# Shaping a minibinder for YcgZ

Our target was YcgZ, a bacterial two-component-system connector protein. The site lay across several helices and their adjoining loops, mixing hydrophobic side chains with polar and charged ones.

Here is the target sequence: MRQDGSNPKIENDISRYFSEVIMPSQQETLGHIVVEILRSGRNLNRKSLCSKLLTRLELASGPEQERHYQQLIGMLFGRDE

And here is the starting binder, 66 residues long: PPSEAELAARYLRITGRPPPRAPSSPRATRRTARTVVRTATLVARRLGVDVPYVRREAVRLARRLQ

Predicted complex (target, then binder):
Amino acid sequence: MRQDGSNPKIENDISRYFSEVIMPSQQETLGHIVVEILRSGRNLNRKSLCSKLLTRLELASGPEQERHYQQLIGMLFGRDE
Amino acid sequence: PPSEAELAARYLRITGRPPPRAPSSPRATRRTARTVVRTATLVARRLGVDVPYVRREAVRLARRLQ
Repeated sequence: MRQDGSNPKIENDISRYFSEVIMPSQQETLGHIVVEILRSGRNLNRKSLCSKLLTRLELASGPEQERHYQQLIGMLFGRDE
Repeated sequence: PPSEAELAARYLRITGRPPPRAPSSPRATRRTARTVVRTATLVARRLGVDVPYVRREAVRLARRLQ
């Protein structure tokens, strides 16, 4: 697994560690949330996805995680078509 | 389940900004939709959950995102 796609200029060891190990791609994050919703027996729709993403954004522990979830929310939110 | 207004209020509380408008890029939306179906199916298979059910629901969601 390469390190050049993250913020290598940041010298915070903890931030670099989380960037490499725990930040899945945006598409993989959506896939995991889809399964999580369906396993819990809730309806799968844009609102339930956004609710889960907001929970993850609220619990995010750094600017990289915040940006990750904000981008996903931006893809789903604000249009009701 | 929360309303759009409740989700918007929650986003504002967390970020200090109003929620963004949805992007108007149909190409990016279609790519995300296809990836959601594929990734949800793979995750369901790994977790041993009902794969045909998860795939079917993911397809329904992907159709509404387009």

Every structure and binding outcome you will meet was computed rather than measured. Each candidate was made from the best design so far and compared with it.

## 1. T15L+P20V

The predicted outcome of T15L+P20V for target engagement was a large loss. Binder T15 had grazed target L57 and Q70, while P20 rested on target G74. The candidate could not be placed reliably, so it offered no new contacts to inspect. Losing proline may have loosened the loop.

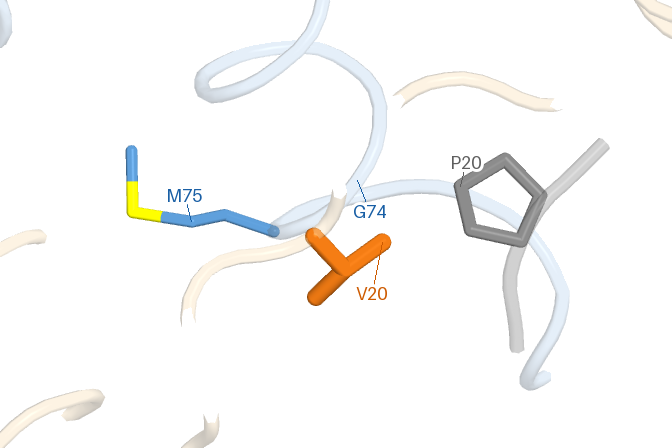
P20V is overlaid on the earlier pose, with the old side chain gray, the new one orange, and target G74 and M75 blue. Only one of the repeated predictions is pictured each time, with dashes for its possible hydrogen bonds; some don't hold up in repeat predictions, and the text doesn't count them.

## 2. I14Y+L61V

With I14Y+L61V, affinity was expected to fall sharply. In binder helix 1, I14 had met target L54, L57 and E58; in helix 3, L61 had met target L44, N45 and L49. No dependable pose emerged. Tyrosine may have been too bulky, or valine too short.

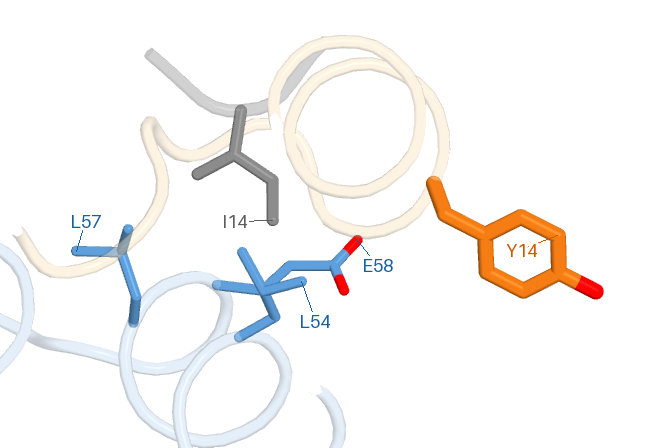
I14Y is laid onto the earlier pose beside target L54, L57 and E58.

## 3. V49D+E57L

Modelled binding under V49D+E57L was badly impaired. Binder V49 had leaned on target R39, and E57 on target L38. You might expect aspartate to suit arginine, and leucine to suit leucine, but no convincing complex formed. The old contacts did not explain why.

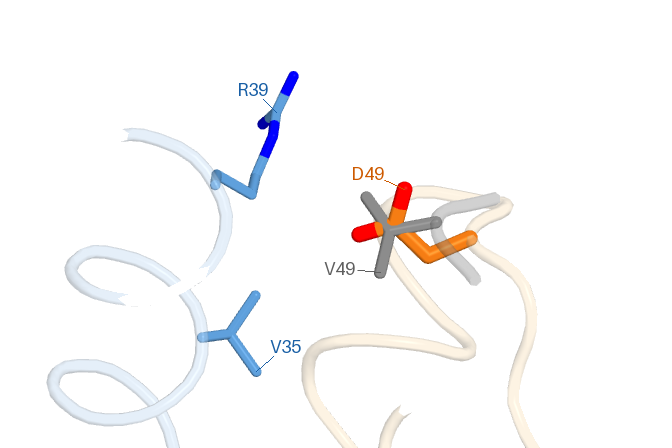
V49D is superimposed on the earlier pose near target V35 and R39.

## 4. P2A+A40E

P2A+A40E brought a large predicted loss. Binder P2 had only brushed target K47 and S51, but A40, in helix 2, had sat against target V34. The new arrangement was uncertain; pushing a charge against that hydrophobic side chain was one plausible cost.

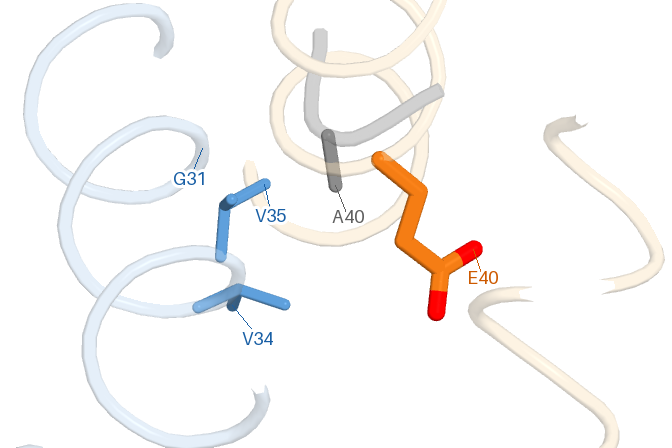
A40E is overlaid on the earlier pose with target G31, V34 and V35.

## 5. P19V+L61T

With P19V+L61T, computed affinity dropped steeply. Binder P19 had lain against target F77, and L61 against target L44, N45 and L49. No reliable pose remained. Shortening L61 had again accompanied a loss, though the loop mutation could also have been responsible.

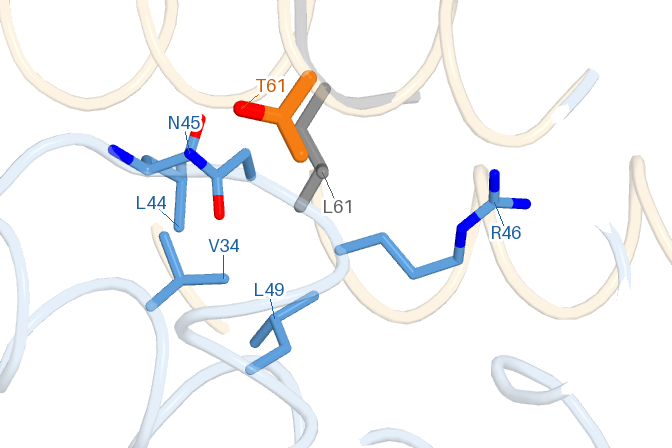
L61T is placed on the earlier pose near target L44, N45 and L49.

## 6. P19W+A44M

Predicted binding under P19W+A44M was much weaker. Binder W19 reached beyond target F77 to C50, L54 and I73, and M44 firmed up a marginal contact with target V35. But the pose shifted: binder L7 and A8 left target F77, and R10 lost its hydrogen bond to the target's S51 backbone. The added bulk may have displaced more useful contacts.

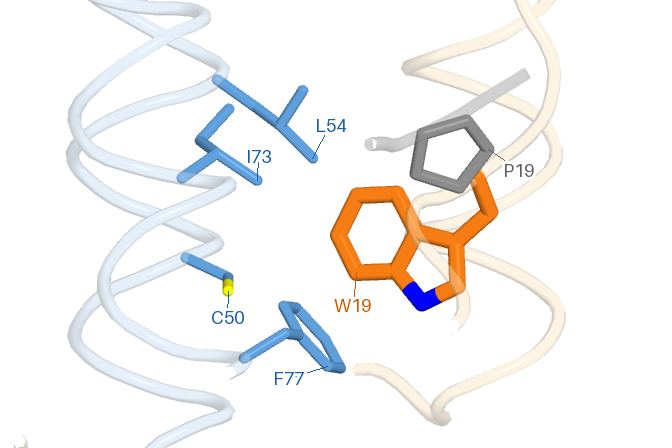
P19W is shown with target C50, L54, I73 and F77.

## 7. P2S+Y11L

The modelled result of P2S+Y11L was a heavy loss. Binder P2 had been peripheral, whereas Y11 had packed against target L54 and I73. The candidate had no trustworthy placement, and perhaps leucine could not replace the broad aromatic ring.

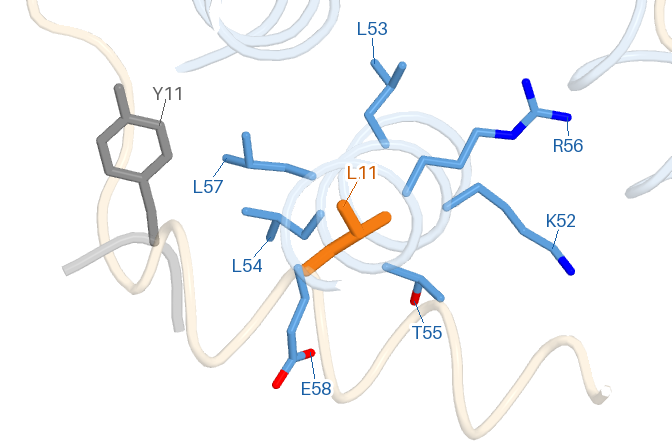
Y11L is overlaid on the earlier pose beside target K52 through E58.

## 8. I14S+R17Y

Given I14S+R17Y, affinity was predicted to decrease greatly. Binder R17 had scarcely reached target Q70, while I14 had covered target L54, L57 and E58. No clear pose survived. A small, polar serine was probably a poor partner for those leucines.

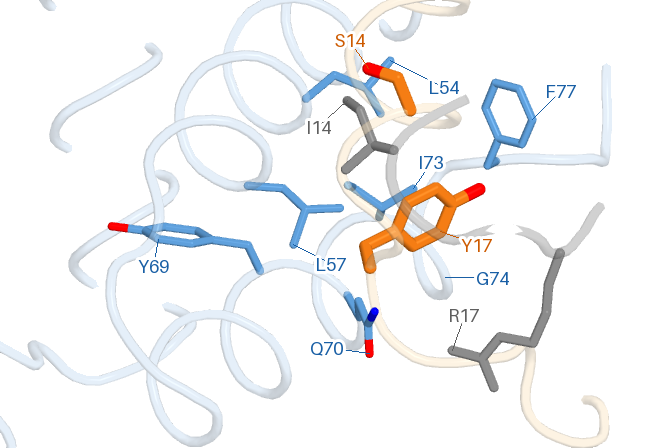
I14S+R17Y is laid onto the earlier pose near target L54, L57 and Q70.

## 9. Y11R+A58Y

Computed binding under Y11R+A58Y was severely impaired. Binder Y11 had faced hydrophobic target L54 and I73, and A58 had just skimmed target L44. Without a dependable pose, we could only suspect a buried charge at the first position or crowding at the second.

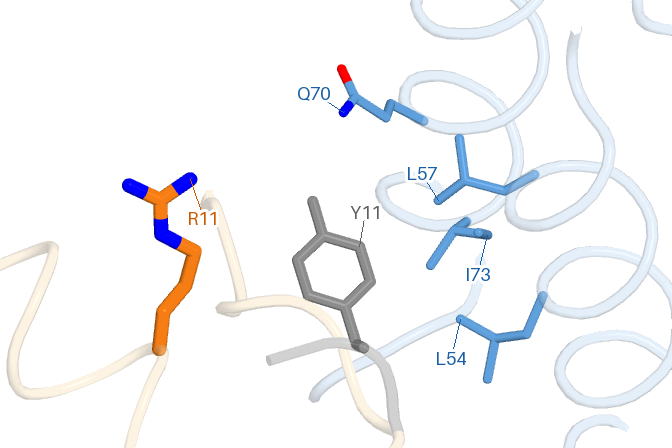
Y11R is superimposed on the earlier pose with target L54, L57, Q70 and I73.

## 10. Y11W+T39A

The predicted outcome of Y11W+T39A was a large improvement. Binder W11 kept tyrosine's contacts with target L54 and I73 and added L57, Q70 and F77. In helix 2, T39 had grazed target Q27 and G31, whereas A39 settled against Q27 and L30. Binder R10 also gained a hydrogen bond to target S51, although some packing elsewhere was lost.

The larger ring plausibly filled the hydrophobic patch better, and alanine may have eased the fit of helix 2. Their contributions could not be separated, and both were carried forward in the best design so far.

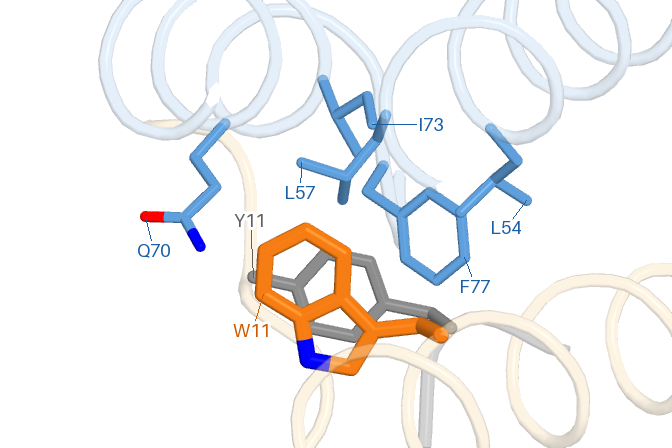
Y11W is shown among target L54, L57, Q70, I73 and F77.

## 11. L7Y+R10I

With L7Y+R10I, expected affinity fell a long way. Binder L7 had nestled among target K47, C50, S51, L54 and F77. Binder R10 had hydrogen-bonded to target S51 and T55 and formed a salt bridge with E58. No reliable complex emerged. Isoleucine's side chain could supply none of those polar links, and tyrosine may have fitted poorly.

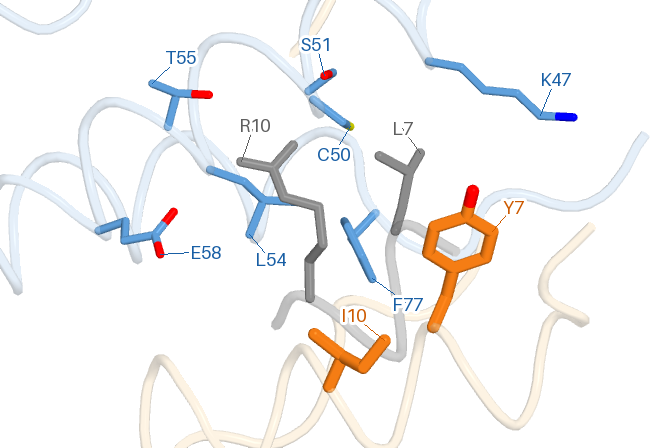
L7Y+R10I is overlaid on the earlier pose near target S51, L54, T55, E58 and F77.

## 12. R10M+V49F

Modelled binding under R10M+V49F was far weaker. Binder M10 still touched target L54 but lacked arginine's links to S51, T55 and E58. Binder F49 packed against target L38 and R39, where valine had made only glancing contacts. That extra packing apparently could not repay the lost polar network.

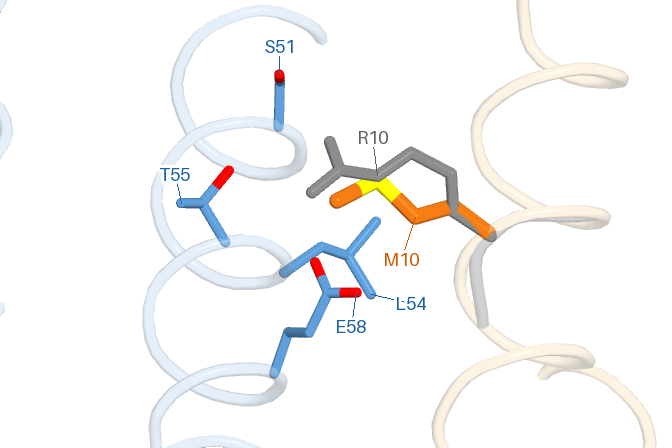
R10M is shown beside target S51, L54, T55 and E58.

## 13. T29W+A39G

For target engagement, T29W+A39G gave a predicted improvement. Binder T29 had hydrogen-bonded to target R79; W29 instead spread across target R46, L76 and R79. Binder G39 gave up alanine's packing and only brushed target Q27 and G31. Nearby contacts rearranged, with binder A22 moving to target G78 and T32 meeting target L76.

Tryptophan's flat face may have suited the leucine and long arginine side chains, but glycine could also have helped the helix settle. Both mutations were carried forward.

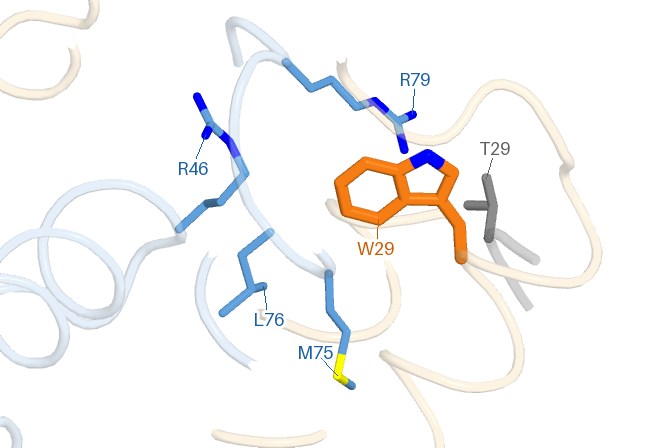
T29W is shown with target R46, M75, L76 and R79.

## 14. L7F+W29R

With L7F+W29R, affinity was expected to decrease. Binder F7 gained target I73 but lost K47 and S51. Binder R29 found no lasting partner, perhaps repelled by target R46 and R79, and binder E4 lost its links to target R46 and G78. Either mutation could have caused the decline.

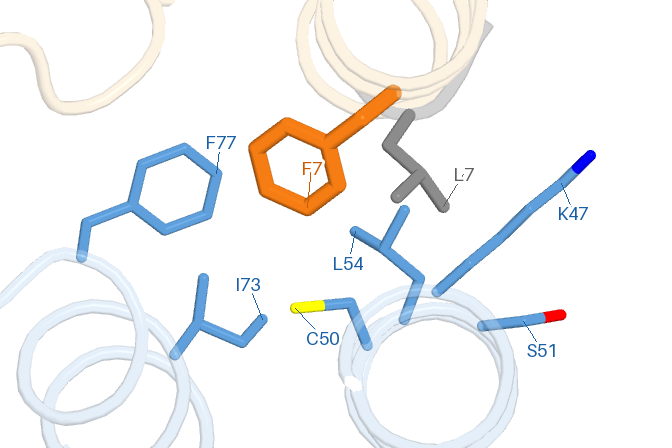
L7F is shown among target K47, C50, S51, L54, I73 and F77.

## 15. P2E+W29A

Predicted binding under P2E+W29A was roughly preserved. Binder E2 traded proline's contact with target K47 for a hydrogen bond to S51, while A29 retained only a faint touch on target R79. Binder R10 regained its salt bridge to target E58. Either such gains compensated, or W29 mattered less than its contacts suggested. Neither mutation was kept.

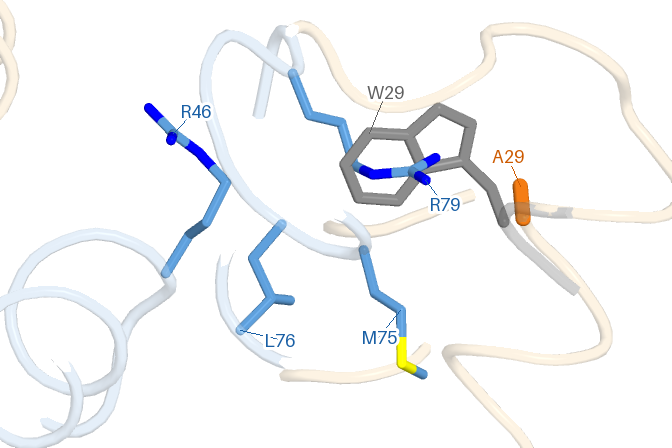
W29A is shown beside target R46, M75, L76 and R79.

## 16. L42P+D50N

The computed outcome of L42P+D50N was essentially no change. Binder L42 had hardly touched target E28, and P42, D50 and N50 had no persistent target contacts. That may explain the tolerance, even for proline within a helix. The best design so far stayed in place.

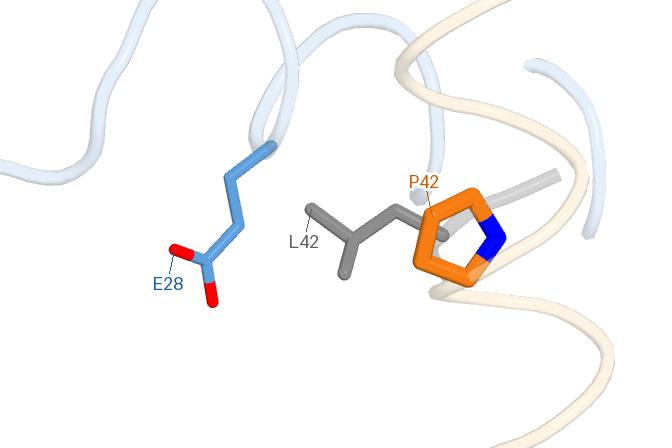
L42P is shown near target E28.

## 17. P23M+L61M

With P23M+L61M, predicted affinity stayed about level. Binder M23 kept proline's contact with target M75. Binder M61 retained target L44, N45 and L49 and added R46, while binder R64 lost its hydrogen bond to the target's L44 backbone. Methionine seemed an adequate substitute for leucine, but the pair was not adopted.

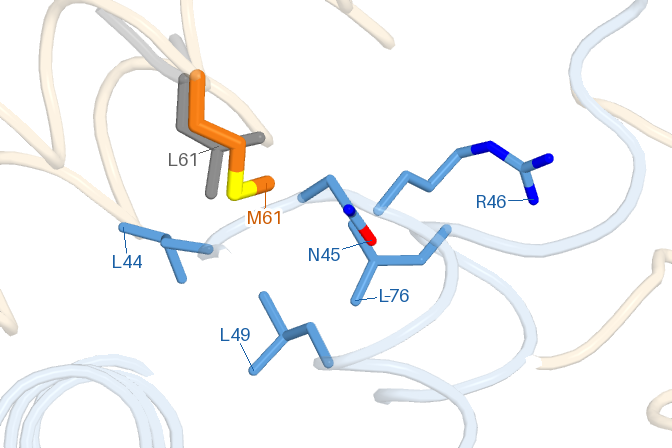
L61M is shown with target L44, N45, R46, L49 and L76.

## What the predictions favored

Candidate 13 was the overall best. It carried Y11W+T29W+T39G relative to the start and was predicted to bind far better, with a confidently modelled interface.

Here is its sequence: PPSEAELAARWLRITGRPPPRAPSSPRAWRRTARTVVRGATLVARRLGVDVPYVRREAVRLARRLQ

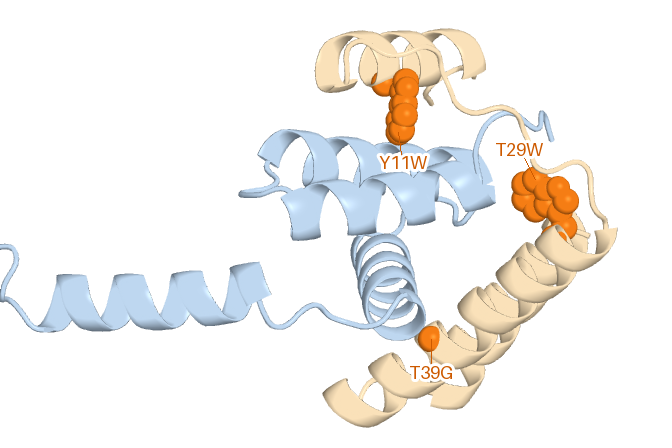
The whole complex shows the target in pale blue and the binder in pale orange, with side chains that differ from the start as orange spheres.

So what did this target want? Mutations came in pairs, so the lessons for single positions remain inferences. On binder helix 1, the predictions favored leucine at 7, tryptophan at 11 and isoleucine at 14, together covering target L54, L57, I73 and F77. Beside them, they favored arginine at 10, hydrogen-bonding to target S51 and T55.

On helix 2, they favored small residues at 39 and 40. Tryptophan at 29 suited target R46, L76 and R79, although alanine served about as well alongside P2E. On helix 3, position 61 appeared to need a hydrophobic side chain with the reach of leucine or methionine, facing target L44 and L49.

The predictions argued against charge at binder positions 11 and 40, a nonpolar residue at 10, and shorter side chains at 61. They also discouraged aromatic rings at 7, 14 and 19, and replacing the loop prolines at 19 and 20. Extra packing seemed to pay only where the surrounding interface could accommodate it.